Substitutions in a nanobody designed against a Nostoc acyl carrier protein

The target was an acyl carrier protein from Nostoc.

Target sequence: MELENLQIDSTLKISEVLKTKVTVAEIQAWLISYLASALEIASDEIDVTLPLHSYGLDSSAAVSLTGDLGDFLECQLEPDLLIDYPTIEALAQHLGDIEEITL

Starting nanobody, numbered sequentially along the chain: EVQLVESGGGVVQPGGSLRLSCAASGSIIIFNRIYWYRQAAGIERELIATIKFWGSTEYVDSVKGRFTISRDNSENTMYLQMNSLRAEDTGLYYCAAVVRFHGQKHDYWGQGTLVTVSS

Predicted complex (target, then binder):
Amino acid sequence: MELENLQIDSTLKISEVLKTKVTVAEIQAWLISYLASALEIASDEIDVTLPLHSYGLDSSAAVSLTGDLGDFLECQLEPDLLIDYPTIEALAQHLGDIEEITL
Amino acid sequence: EVQLVESGGGVVQPGGSLRLSCAASGSIIIFNRIYWYRQAAGIERELIATIKFWGSTEYVDSVKGRFTISRDNSENTMYLQMNSLRAEDTGLYYCAAVVRFHGQKHDYWGQGTLVTVSS
């Protein structure tokens, strides 16, 4: 059985999708959970102020994370976003500011 | 191992209400989307409602206005409030969930909870 029969298209641009529904706290929670699972550590071991590369994530993992985050937010995220916003805190704040402007 | 566990099914008269719960256990991950399906005897399982992590919902026409899907992110639990129940709502109700991880989609299913609407 295919669970994606009702899923909407995730190719929408970030500015078109993020205006109304996702908060900084929700994005940060998603990122913490994702990273903790990828590293196989407890969520309370994640420091949202550390650069993601300090956890030993390679560029392939970074691309997967941004792709999966984009799918979660239903927008297409550029892989170089992590260059400008390399911590969970900075990335969540950036993406959530776009959402909070429309609230 | 992630498991979904439904609860709250039972026997109710037409016009009554039930609240179904779907709780996740095992490894804690944030699901991209959560679904409710139902299956009546002799019919294929049908999708009836879905909710995204941030609260966007969609319903099939037959349940709109009567059923409400919601979630509690702090407890990783999803609910289906069913009001104005009808005999045709009788069936086995399943929750299901999707997460993407390492660029791959993962699907999870619960065991189902039975709802019987009879006079």

All structures and binding effects described here were predicted by computation, not measured.

Carrying W54→L/K105→R, the nanobody was predicted to attach far less firmly than the starting design, the initial running best. W54 in CDR2 had lain against target V22, F72, L73 and E74, and K105 in CDR3 had formed salt bridges with target E2 and E4. The mutant could not be placed reliably. Arginine preserved the charge, making loss of the broad indole ring the likelier cause, although neither substitution was tested alone.

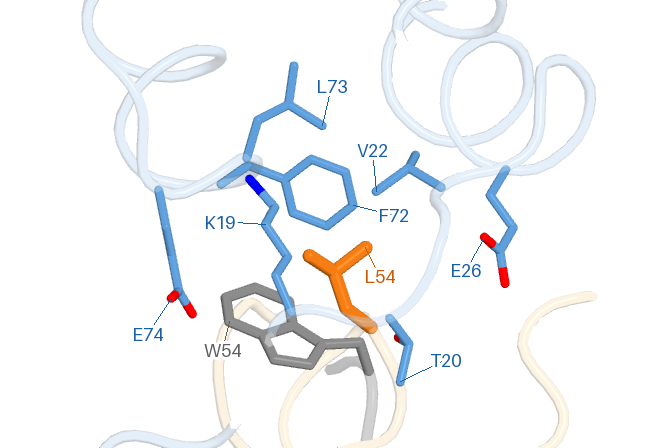
W54→L, with the old side chain in gray, the new one in orange, and target residues including V22, F72, L73 and E74 in blue. Dashes in these pictures mark polar contacts in a single prediction; the discussion ignores those that don't recur across predictions.

F101→P was modeled next, and it appeared to impair binding severely. F101 in CDR3 had rested on Y34, S37 and A38 of a target helix. No dependable complex was obtained, but proline removes the aromatic ring and restricts the backbone, and either effect could have unseated the loop.

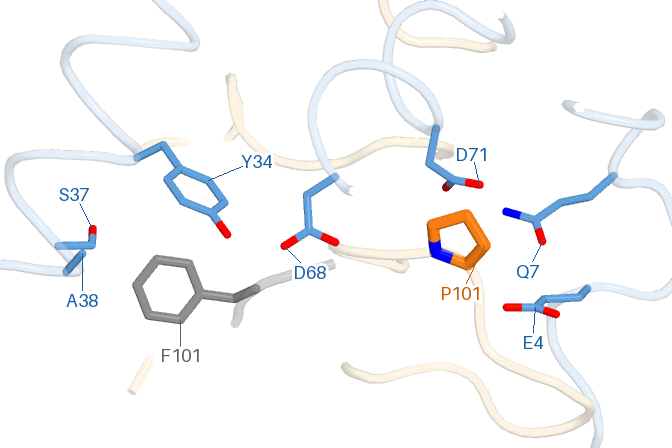
F101→P, overlaid on the earlier design's pose, near target Y34, S37 and A38.

Binding was assessed for R100→T/Y108→W, and this mutant was predicted to bind much less strongly than the running best. In CDR3, R100 had contacted target D71 and formed a salt bridge with D68, whereas Y108 had only grazed target L3. Without a reliable structure, the lost charge could not be distinguished from the added bulk as the cause.

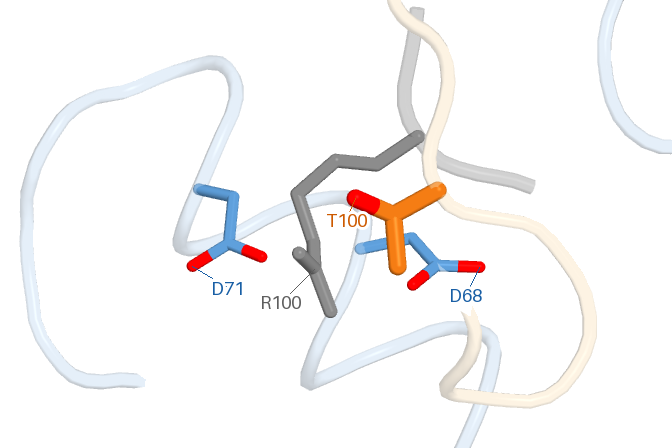
R100→T beside target D68 and D71.

The model estimated that I29→N/G103→Y greatly diminished binding. I29 in CDR1 had brushed target S33 and S37, and the backbone of G103 in CDR3 had hydrogen-bonded to target D68. The mutant's placement was uncertain, but a tyrosine may not have fitted where the loop approached the target so closely.

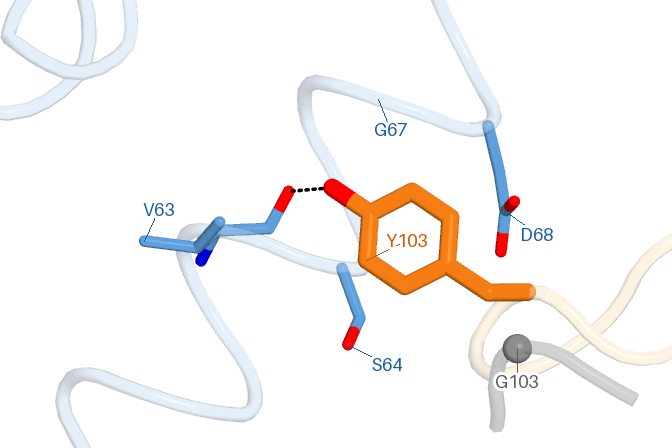
G103→Y near target V63, S64, G67 and D68.

For I30→D/R33→Q, predicted affinity declined steeply from the running best. In CDR1, I30 had packed against target A29, W30 and S33, while R33 had made marginal contact with target I8 and E74. No trustworthy pose emerged. Burying a carboxylate in place of a hydrophobic side chain was a plausible penalty, though the loss of R33 may have contributed.

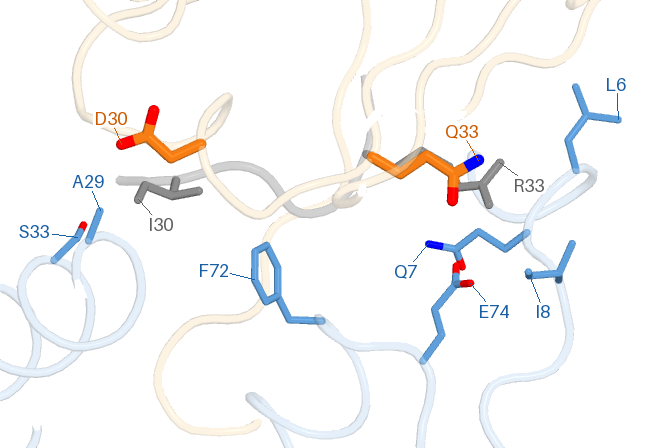
I30→D/R33→Q, overlaid on the earlier design's pose, near target I8, A29, S33 and E74.

With K52→R/E58→K, the nanobody was expected to attach less firmly. In CDR2, K52 had formed a salt bridge with target E74, and E58 had just reached target I8. Arginine could in principle have kept the bridge, while lysine reversed the charge at position 58. The new contacts were unresolved, and the old ones did not explain the decline.

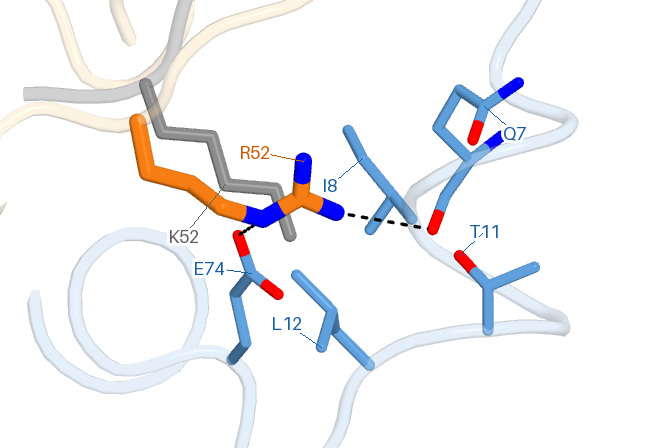
K52→R near target I8 and E74.

When G103→A was modeled alone, it appeared to impair binding severely. Although the mutant had no reliable pose, the cost of a single methyl group suggested that the backbone hydrogen bond to target D68 depended on glycine's small size or conformational freedom. The earlier tyrosine mutant fitted this reading.

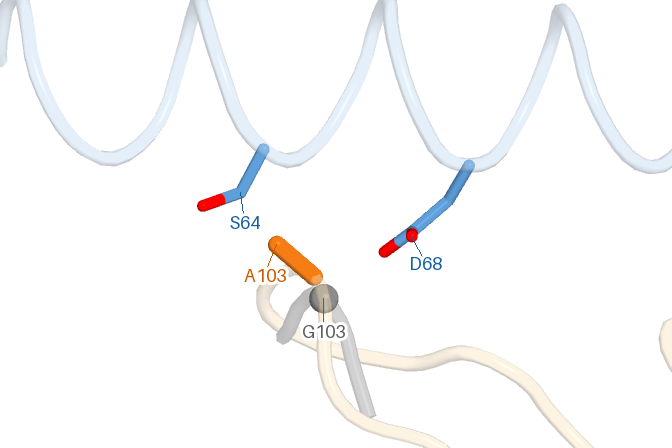
G103→A beside target S64 and D68.

On assessment, R33→L/Y35→D was predicted to bind less strongly than the running best. Y35 in CDR1 had packed against target L3, and R33 had lain at the edge of target I8 and E74. The new arrangement was uncertain. Removing a positive charge and adding a negative one may have suited this acidic target poorly, as may losing the aromatic ring.

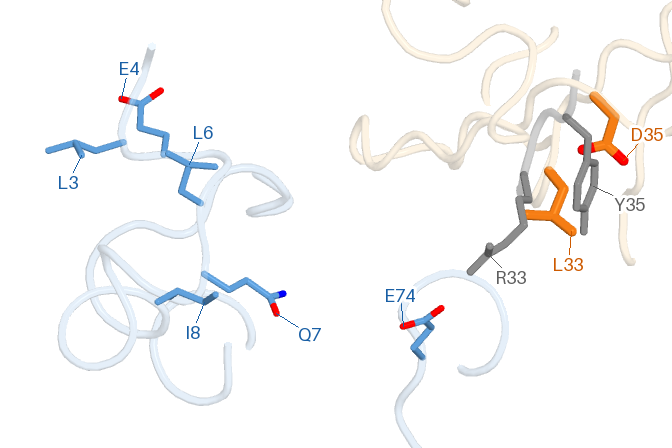
R33→L/Y35→D near target L3, I8 and E74.

The model estimated that H102→L boosted binding, and this mutant replaced the starting design as the running best. The CDR3 residue kept its backbone hydrogen bonds to target Y34 and D68 but no longer packed against A38. Elsewhere, nanobody W54 gained contact with target T20, and K105 lost its packing against target E4. The imidazole thus seemed dispensable, although these shifts did not clearly explain the gain.

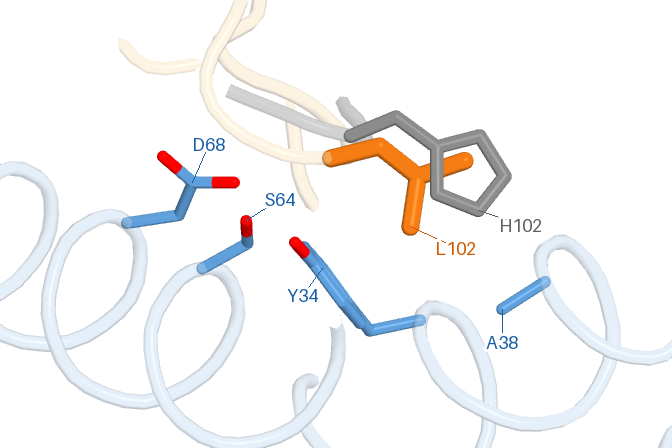
H102→L among target Y34, A38, S64 and D68.

Computed affinity for I30→G/L102→F fell far below that of the running best. Nanobody I30 had contacted target W30, S33 and Y34, and the L102 backbone had bonded to target Y34 and D68. The mutant could not be positioned with confidence. Glycine removed a hydrophobic contact and phenylalanine may have crowded CDR3, but their effects were not separated.

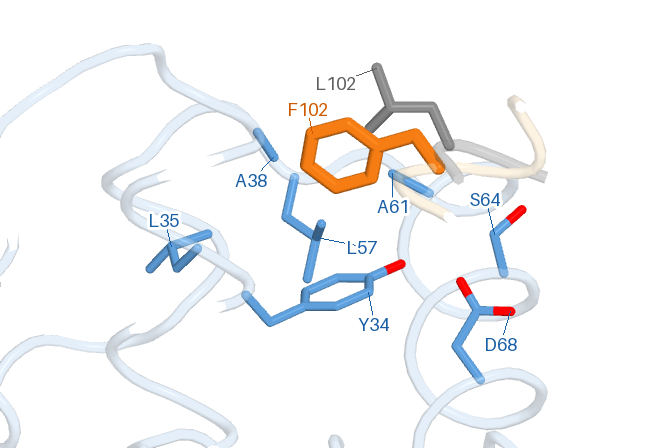
L102→F near target Y34, L35, A38, S64 and D68.

Carrying F53→G/L102→R, the nanobody was predicted to attach far more firmly, and both substitutions were carried forward. F53 in CDR2 had packed against target E26 and F72, whereas glycine only skimmed F72. R102 retained the backbone bonds to target Y34 and D68 and added a hydrogen bond to the backbone of A38. Nanobody R33 also gained a salt bridge with target E74, while W54 exchanged packing against E74 for target K19. A long, positive hydrogen-bond donor plausibly suited the acidic target, and removing F53 may have let neighboring residues settle, but neither substitution could be credited alone.

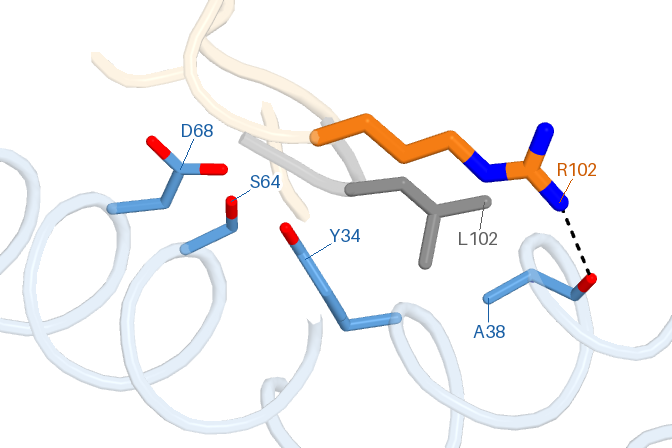
L102→R among target Y34, A38, S64 and D68.

Modeling of I30→G/W54→L indicated impaired binding. G30 made only glancing contact with target W30 and F72, where isoleucine had packed against W30, S33 and Y34. L54 lay against target V22, F72 and L73 but lacked tryptophan's contacts with K19 and its hydrogen bond to the F72 backbone. The bridge from nanobody R33 to target E74 also disappeared. Both smaller residues probably covered the surface less completely.

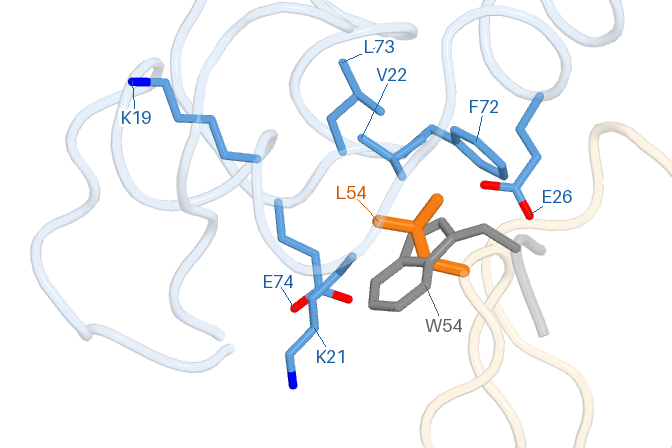
W54→L near target K19, V22, F72 and L73.

The N32→S/R102→G mutant was assessed and was predicted to bind much less strongly than the running best. Position 32 in CDR1 touched the target only lightly with either residue. G102 kept the backbone bonds but lost the bond to target A38. Nanobody W54 also lost its packing against target K19, and R100 its salt bridge with target D71. These changes pointed to the missing arginine side chain, without excluding an effect of S32.

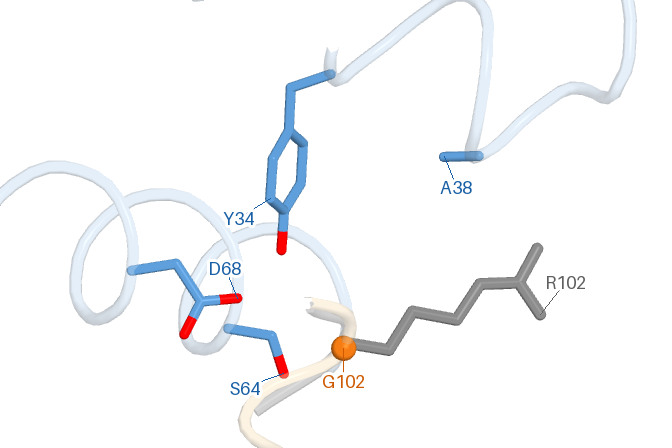
R102→G among target Y34, A38, S64 and D68.

The model estimated that K52→T left binding essentially unchanged, and the running best was retained. Threonine scarcely reached target E74, so the salt bridge was lost. Nanobody W54 gained packing against target L73 and E74 and traded its hydrogen bond to the F72 backbone for one to the T20 backbone. Either the bridge contributed little or this rearrangement offset its loss.

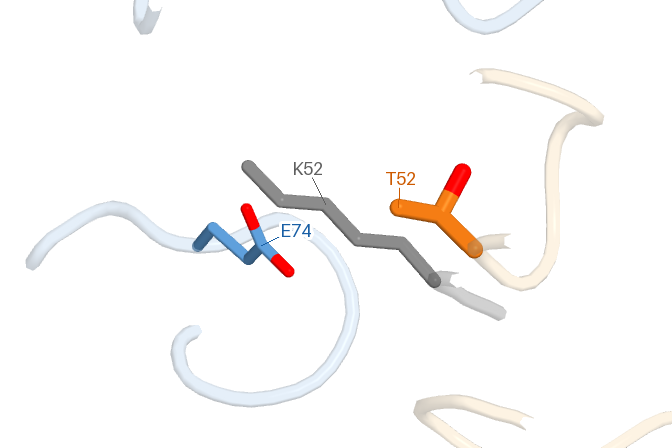
K52→T beside target E74.

For I29→L/R102→V, predicted affinity showed a large decline from the running best. L29 packed against target A29 and S33 as isoleucine had, whereas V102 kept only the backbone bonds and lost the bond to target A38. Nanobody R33 and K52 lost their bridges to target E74, W54 shifted from target K19 to E26, and N32 gained a hydrogen bond to target D71. Loss of arginine was again the likelier cause, though it was not isolated.

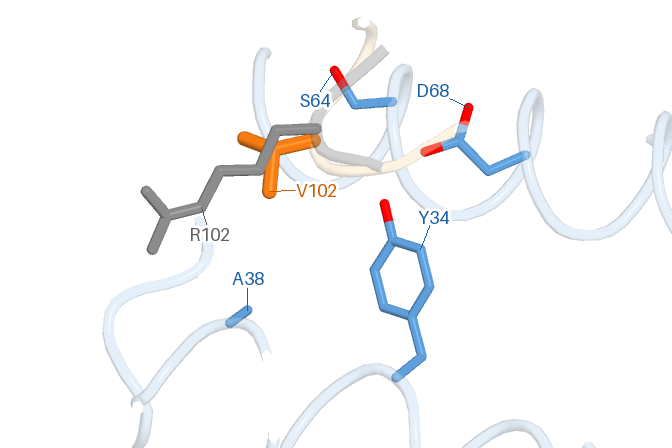
R102→V among target Y34, A38, S64 and D68.

With K52→T/R100→S, the nanobody was expected to attach more firmly, and this mutant became the running best. R100 had formed salt bridges with target D68 and D71; serine still contacted both and hydrogen-bonded to D71. T52 again gave up the bridge to target E74, while W54 gained packing against target L73 and E74 and lost its K19 packing and F72 backbone bond. Because K52→T alone had been neutral, the gain was attributable to R100→S, at least alongside T52. A compact hydrogen-bond donor may have been less costly to immobilize than arginine.

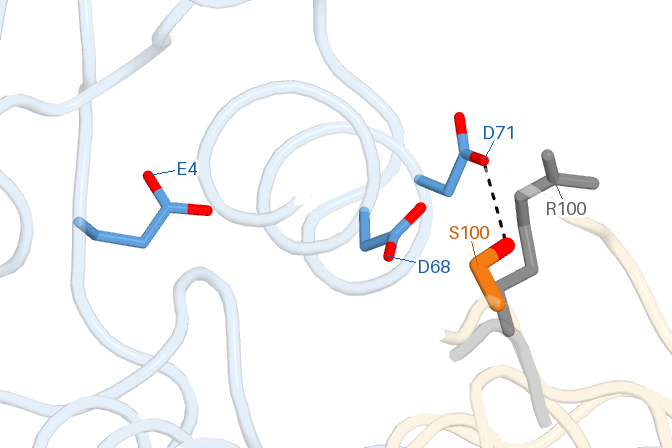
R100→S near target E4, D68 and D71.

The best design overall carried K52→T/F53→G/R100→S/H102→R. It had a confidently modeled interface and was predicted to bind far more strongly than the starting design.

Best design: EVQLVESGGGVVQPGGSLRLSCAASGSIIIFNRIYWYRQAAGIERELIATITGWGSTEYVDSVKGRFTISRDNSENTMYLQMNSLRAEDTGLYYCAAVVSFRGQKHDYWGQGTLVTVSS

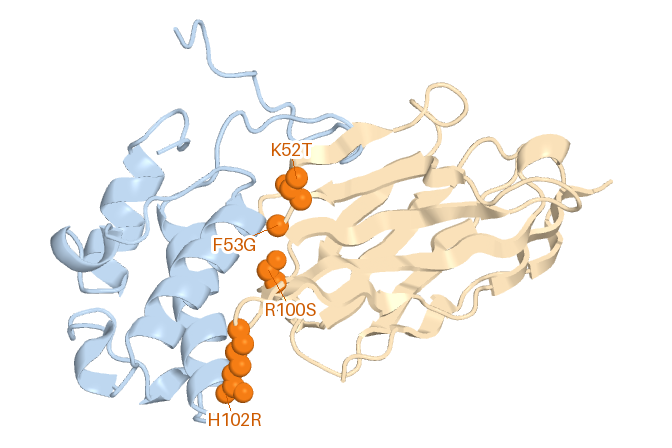
The final complex, with the target in pale blue, the nanobody in pale orange, and side chains that differ from the start as orange spheres.

Taken together, the predictions favored a CDR3 with a small hydrogen-bond donor, S100, beside target D68 and D71, an aromatic F101 against target Y34, S37 and A38, a long R102 reaching the target A38 backbone, and glycine at 103. In the other loops they supported hydrophobic I30 against target W30, S33 and Y34, positive R33 near target E74, and a large W54 against target V22 and L73, although this evidence came from paired substitutions. Neither the charge of K52 nor the ring of F53 was required. The predictions disfavored proline at nanobody position 101 and even alanine at 103 and, less conclusively, aspartate or glycine at 30, leucine at 54, and glycine, valine or phenylalanine at 102.